# Mutating a minibinder against a DUF4864 protein

The target is a DUF4864 domain-containing protein from Rhodobacterales.

Target sequence: MKKILAAFLIIMLSTASVSSNETEYQKVIRSQIEAFSNDDMETAFEFASPSIKSIFGNYIRFGSMVRQGYPMVFRQKNLTFKETKSKNSVAFQNVLIEDLSGDLHLLRYRLILLKGSWKIAGVEFLRTEIMAI

Starting binder: QKESEKKELLNLMKEILKRMEKFMKKYKKKNGGSEISEDFDDLSDEDFELVSAVFFLYGLFKRIFKKIFKNQ

Predicted structure:
């Protein structure tokens, strides 16, 4: 198990590091998560859709609420792009995040192409990430 | 200290709900008073953006509210 887990992690990390075949909206998701990881809420907020920006009002309110509800986007051991679907100007992207405790979180990002730029329109959990204690 | 943090978070959620309600009134007015369609595949880009934001807020608030009451 230990050797299998380590080999799997190395392969995933190598693929993410070497591959530049990410779609434009996958790059946006990665950029927003990198902004959160650097505690740069202002930059992270700019990747959000106009509706999200209008509802939250400012990056301080946005960042505070996201930290409370989605702490795994601020600190993670691993980020893996999973299933995706796109049609015209909209996309869905599943993202698997391993947090610092080793817990896995499967998130579904909703994205929209606006004036040549992909924006994150929403995020939701797809599965309960409660591990057996 | 812990109660102060909970109060601030609840006030923040309250302000966000007020802004969402205002935003939803604009949407209803634009659509001639119709409710938001939940049929994803038939939504315009603007409607998709709005519906996505509403679902995100609902899920976010549900998680935060659960945390507040579990940390009692």
């Amino acid at each position: 198990m230990k050797k299998i887990l380590a080999a799997f992690l190395i392969i995933m990390l190598s693929t993410a590091s070497v591959s530049s075949n990410e779609t434009e909206y996958q790059k946006v998701i990665r950029s927003q998560i990198e902004a959160f990881s650097n505690d740069d809420m202002e930059t992270a907020f700019e990747f959000a859709s106009p509706s999200i920006k209008s509802i939250f009002g400012n990056y301080i309110r946005f960042g505070s609420m996201v930290r409370q509800g989605y702490p795994m986007v601020f600190r993670q051991k691993n980020l893996t792009f999973k299933e995706t679907k796109s049609k015209n100007s909209v996309a869905f992207q599943n993202v698997l995040i391993e947090d610092l405790s080793g817990d896995l979180h499967l998130l579904r990002y909703r994205l929209i192409l606006l004036k040549g730029s992909w924006k994150i329109a929403g995020v939701e959990f797809l599965r309960t990430e409660i591990m057996a204690i | 200290q812990k109660e102060s943090e909970k109060k601030e978070l609840l006030n923040l959620m309250k302000e966000i709900l007020k802004r969402m309600e205002k935003f939803m009134k604009k949407y209803k007015k634009k659509n001639g008073g119709s409710e938001i369609s939940e049929d994803f595949d038939d939504l315009s880009d603007e409607d998709f953006e709005l519906v996505s934001a509403v679902f995100f807020l609902y899920g976010l608030f549900k998680r935060i509210f659960k945390k507040i009451f579990k940390n009692q």

All structures and outcomes here are computed rather than measured, and may not reflect real binding.

## 1. F56I

Binder F56, on helix 2, sits against target I52, F56, Y70, G122 and V123. With F56I, the binder likely ranks far below the starting design, which serves as the reference. The variant cannot be placed reliably on the target. A short, β-branched side chain is probably a poor substitute for a broad ring in this hydrophobic site.

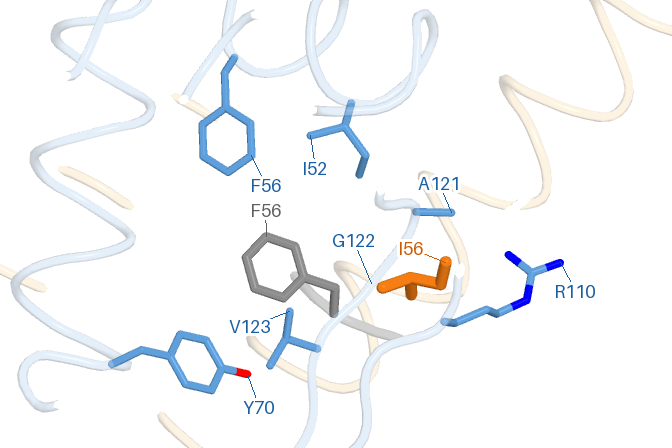
Binder F56I among target I52, F56, Y70 and V123, with the old side chain gray, the new one orange and target residues blue. The close-ups each come from a single predicted structure, whose polar contacts are dashed; the discussion ignores those that don't recur across predictions.

## 2. L60P

One turn along, binder L60 touches target F56, M65, G69 and Y70. L60P is predicted to weaken affinity greatly, and no dependable binding geometry emerges. Proline lacks both leucine's reach and a backbone amide hydrogen, so it may disrupt the helix as well as the packing.

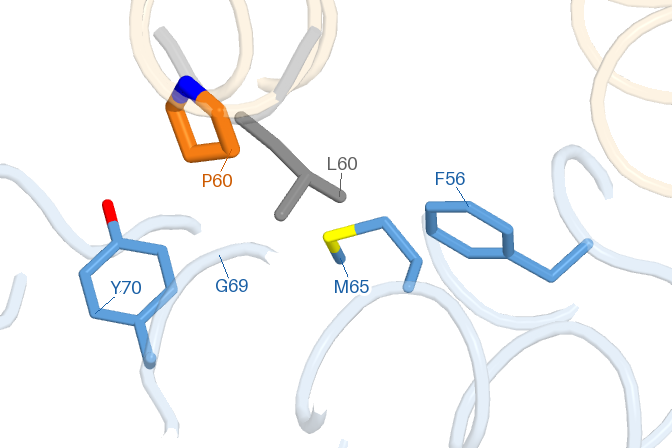
Binder L60P beside target F56, M65, G69 and Y70.

## 3. F55M/F61V

Binder F55 only grazes target R110, while binder F61 rests on target M65. After F55M/F61V, the modelled hold is neither tighter nor looser, and the reference stays. The new methionine brushes target R110 and E124, and the valine has no consistent partner. Neither ring appears essential.

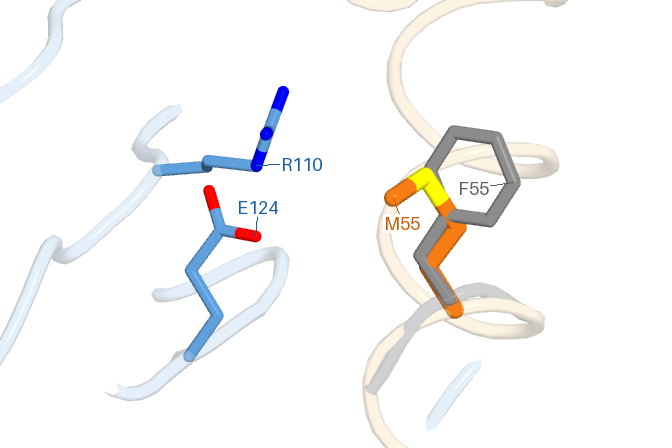
Binder F55M near target R110 and E124.

## 4. D45E/F61L

Binder D45 lies against target I112, and binder F61 against target M65. With D45E/F61L, the design likely ranks alongside the reference, and the pair is not kept. The longer E45 hydrogen-bonds to target S89, L61 still reaches target M65, and binder D39 gains a salt bridge to target R108. Such polar contacts may earn little more than they cost in lost hydration.

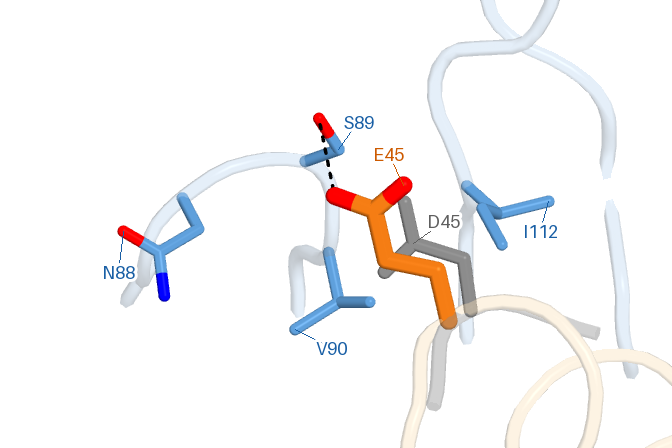
Binder D45E with target N88, S89, V90 and I112.

## 5. I16V/L60E

Binder I16, on helix 1, touches target F56, R61 and M65, sharing the two nonpolar partners with binder L60. I16V/L60E is expected to reduce affinity sharply. The predicted complex is too uncertain to yield contacts. Burying a carboxylate in a greasy patch is the likelier cause, although the smaller valine may contribute.

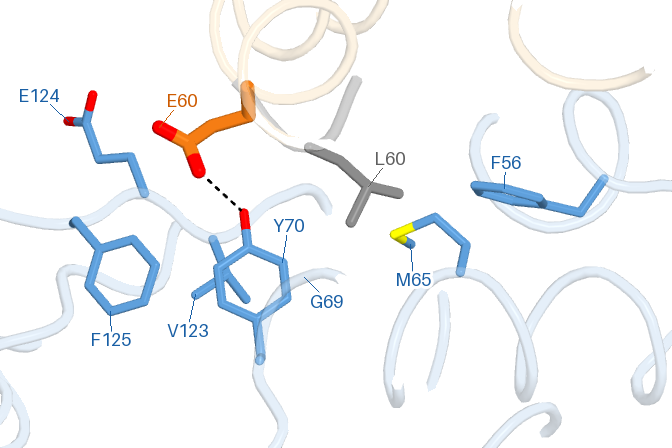
Binder L60E with target F56, M65, Y70 and F125.

## 6. A53M/R63V

Binder A53 shares a main-chain hydrogen bond with target A121, while binder R63 bonds to the backbone of target G69 and leans on target F125. A53M/R63V leaves the predicted grip about the same and is not carried forward. M53 keeps its bond and reaches target S51, I52 and I55. V63 touches target G69 and F125 but loses the hydrogen bond, so a gain and a loss may cancel.

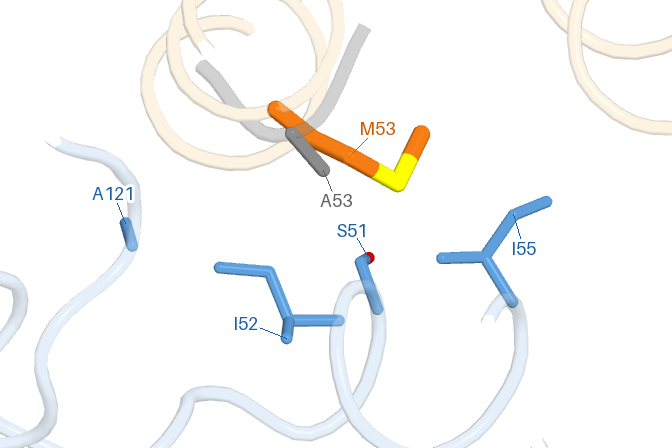
Binder A53M beside target S51, I52, I55 and A121.

## 7. R19N/I64A

Binder R19 hydrogen-bonds to the backbone of target S54 and I55, close to the like charge of target R61. Binder I64 contacts target M65 and Q68. With R19N/I64A, the binder likely ranks below the reference. Neither shorter side chain stays in touch with the target, and the binder shifts. Reach probably matters, but the two losses cannot be weighed separately.

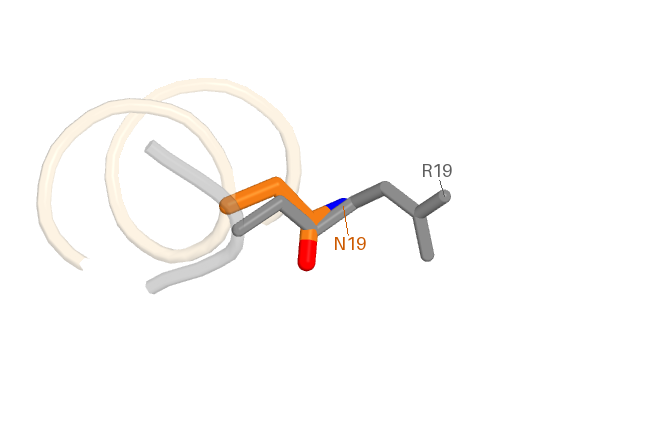
Binder R19N, with the old binder superposed on the new pose.

## 8. L57V

Binder L57, on helix 2, rests against target I55 and F56. L57V is predicted to improve affinity, and this variant becomes the reference. Valine keeps both partners, while binder A53 now meets target I52 and binder E49 meets target I112. The smaller side chain may let the helix settle more snugly without giving up hydrophobic contact.

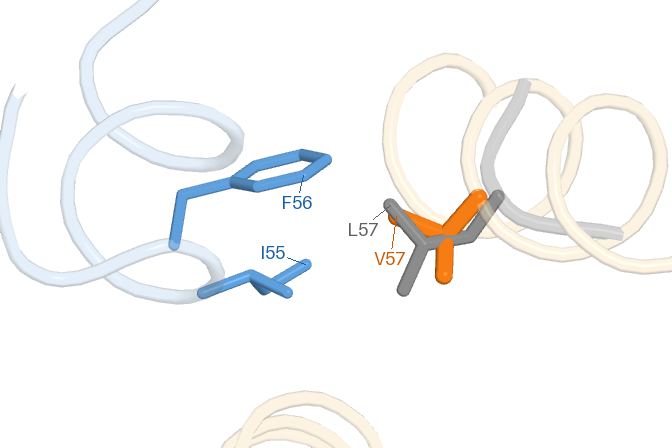
Binder L57V against target I55 and F56.

## 9. L60A

In the new reference, binder L60 spans target F56, M65, G69 and Y70. The computed effect of L60A is a looser hold. Of those partners, alanine retains only Y70. Since alanine suits a helix well, the loss points to missing nonpolar bulk, a milder defect than proline or a buried charge would be expected to cause.

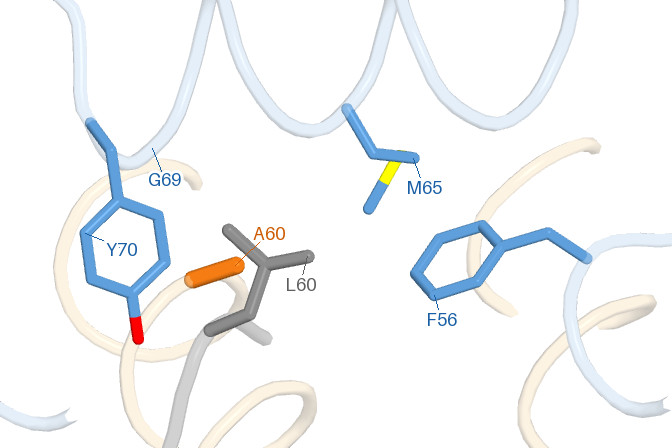
Binder L60A with target F56, M65, G69 and Y70.

## 10. F56I

With valine now next door, binder F56 still contacts target I52, F56, Y70, G122 and V123. Adding F56I likely puts the design far below the reference. Isoleucine holds on to target G122 alone, which supports the idea that it cannot fill the ring's space.

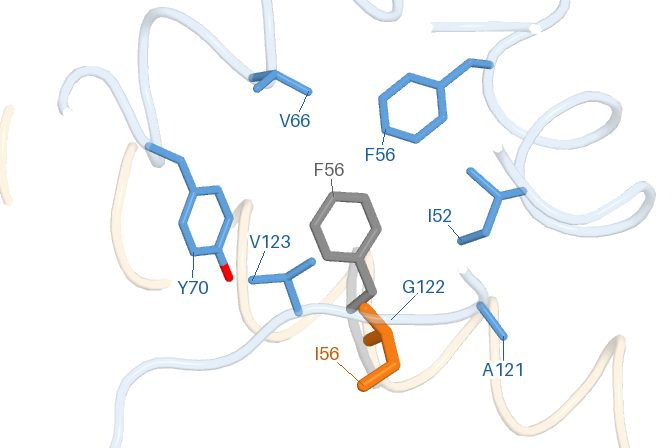
Binder F56I amid target I52, F56, Y70, G122 and V123.

## 11. L9F/K14E

On helix 1, binder L9 touches target M65 and Q68, whereas binder K14 has no regular partner on the target. L9F/K14E is predicted to weaken affinity. F9 keeps only target M65, and binder I16 and M20 lose packing farther along the helix. The larger ring may nudge helix 1 out of place, though this pair alone cannot exclude an effect of the charge reversal.

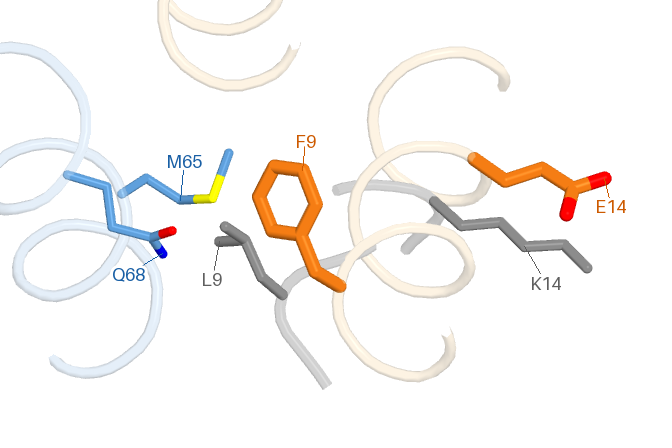
Binder L9F/K14E with target M65 and Q68.

## 12. E15Q/E49K

Binder E15 forms a salt bridge with target R61, and binder E49 hydrogen-bonds to target S49 and S51 while touching target I112. With E15Q/E49K, the expected hold is essentially unchanged, so the reference stands. Q15 hydrogen-bonds to target R61, and K49 gives up the serines but keeps target I112. These acidic contacts look attractive, yet seem to be replaceable.

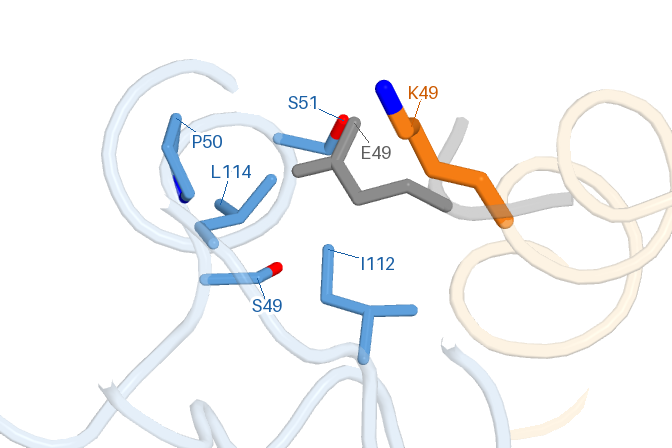
Binder E49K near target S49, P50, S51 and I112.

## 13. L9F

Here binder L9, the neighbour of target M65 and Q68, is mutated by itself. With L9F, the binder likely ranks below the reference, so this mutation is unfavorable even without K14E. The ring retains both partners, but binder R19 loses its bond to the backbone of target I55, and binder F23 leaves target S51. Again, the extra bulk seems to disturb the rest of helix 1.

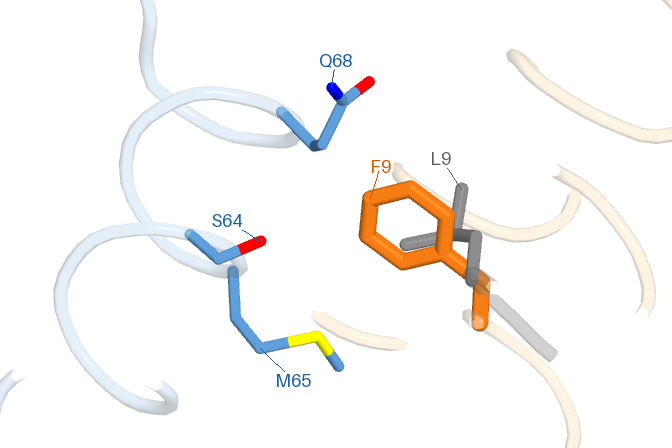
Binder L9F beside target S64, M65 and Q68.

## 14. F56L

The ring of binder F56 lies among target I52, F56, Y70, G122 and V123. F56L lowers predicted affinity, though less severely than F56I. Leucine preserves contact with target I52, Y70 and V123 but loses target F56 and G122. Branching farther from the backbone probably makes it a closer mimic of phenylalanine, while still lacking the flat aromatic face.

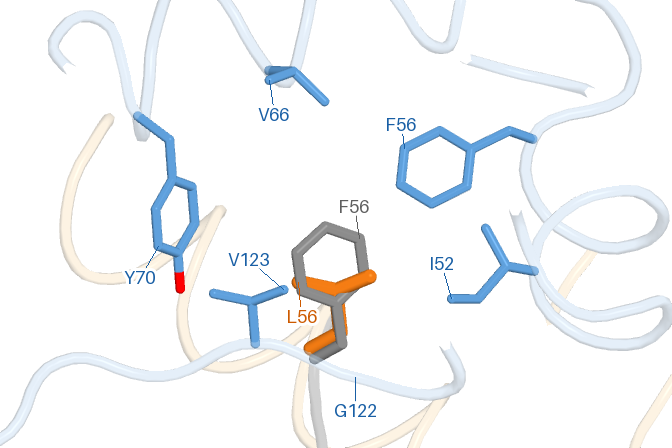
Binder F56L among target I52, F56, Y70, G122 and V123.

## 15. E8D/L9F

Binder E8 makes no persistent contact with the target, while adjacent L9 meets target M65 and Q68. E8D/L9F loosens the modelled grip. Neither new residue engages the target consistently, binder I16 leaves target M65, and binder R19 loses its bonds to the target backbone. This fits the other L9F variants, and any part played by E8D is unresolved.

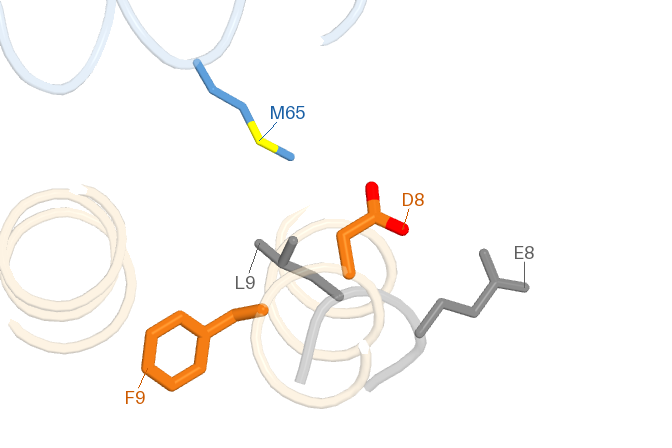
Binder E8D/L9F near target M65, with the old binder superposed on the new pose.

## 16. L12F/F48D

Binder L12 lies against target R61 and M65, and binder F48, on helix 2, covers target strand residues V90, F92 and R110. With L12F/F48D, the design likely ranks below the reference. F12 keeps its partners, but D48 finds no stable one. The binder shifts, and its L9 and I16 lose contacts. Crowding along helix 1, an ill-suited aspartate or both could be responsible.

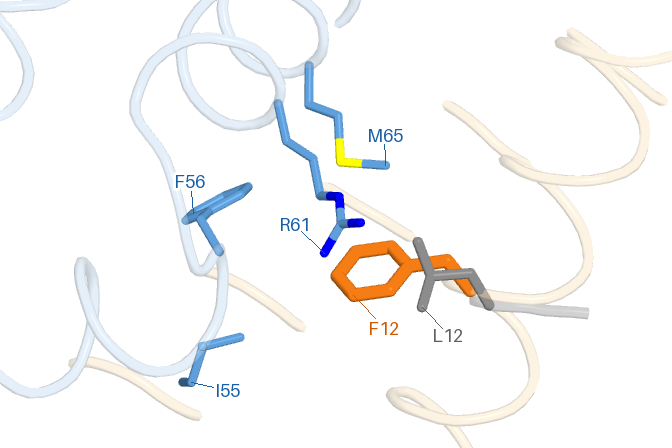
Binder L12F with target I55, F56, R61 and M65, the old binder overlaid on the new pose.

## 17. Q1M/F48K

Binder Q1, at the N-terminus, has no lasting target contact, while binder F48 sits on target V90, F92 and R110. Q1M/F48K is predicted to improve affinity, and both mutations join L57V in the reference. M1 merely skims target Q68, as K48 does target V90 and I112. Elsewhere, binder R63 gains contact with target Y70 and binder K67 adds a hydrogen bond to target Q68, though binder F56 loses target Y70. The contacts do not clearly explain the gain, and neither mutation can be credited alone.

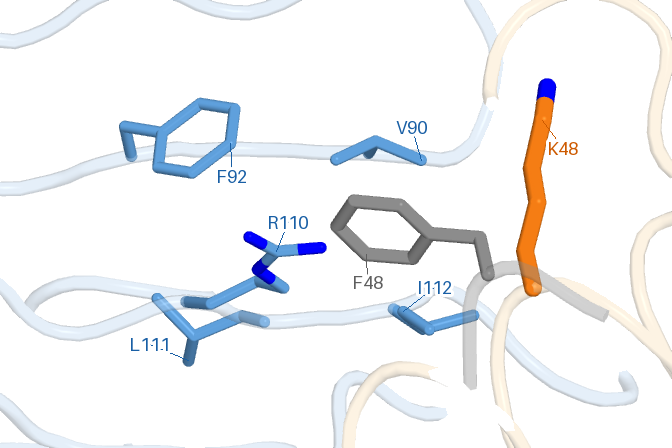
Binder F48K near target V90, F92, R110 and I112.

## 18. F56I

Binder F56 now touches target I52, F56, G122 and V123. The expected effect of F56I is a much looser hold, and the reference is retained. Isoleucine reaches target I52 and G122 but misses target F56 and V123. The other mutations apparently do not relieve the need for the ring.

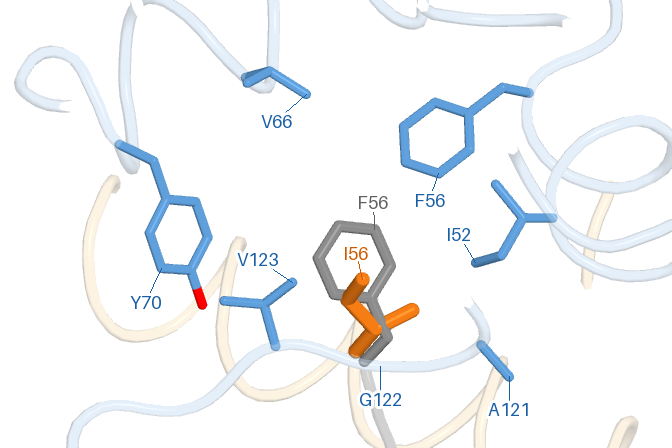
Binder F56I with target I52, F56, G122 and V123.

## What the predictions favor

The best design carries Q1M/F48K/L57V. It is predicted to bind far better than the starting design, with a confidently modelled interface.

Final binder: MKESEKKELLNLMKEILKRMEKFMKKYKKKNGGSEISEDFDDLSDEDKELVSAVFFVYGLFKRIFKKIFKNQ

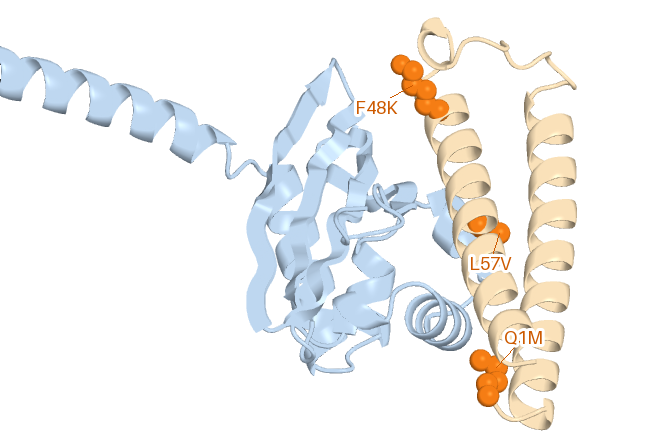
The final complex, with the target pale blue, the binder pale orange and the side chains of Q1M/F48K/L57V as orange spheres.

The predictions favor a closely fitted hydrophobic face on binder helix 2, set against target I52, I55, F56, M65 and Y70. Binder position 56 wants phenylalanine, with leucine worse and isoleucine far worse. Position 60 wants leucine's nonpolar bulk, so avoid alanine, proline and probably a negative charge. At position 57, the smaller valine is preferred to leucine.

On binder helix 1, the predictions favor leucine over phenylalanine at position 9. Keeping binder L12, I16 and R19, along with I64 on helix 2, is prudent, although each was changed only alongside another residue. They supply aliphatic packing around target M65 and, in arginine's case, a long hydrogen-bond donor for the target backbone.

The remaining contacts look more forgiving. Binder positions 48, 55 and 61 need not be aromatic, and lysine at 48 is favored in combination with methionine at 1. Variants that add or remove salt bridges can leave predicted affinity unchanged, so the fit of the hydrophobic core deserves attention first.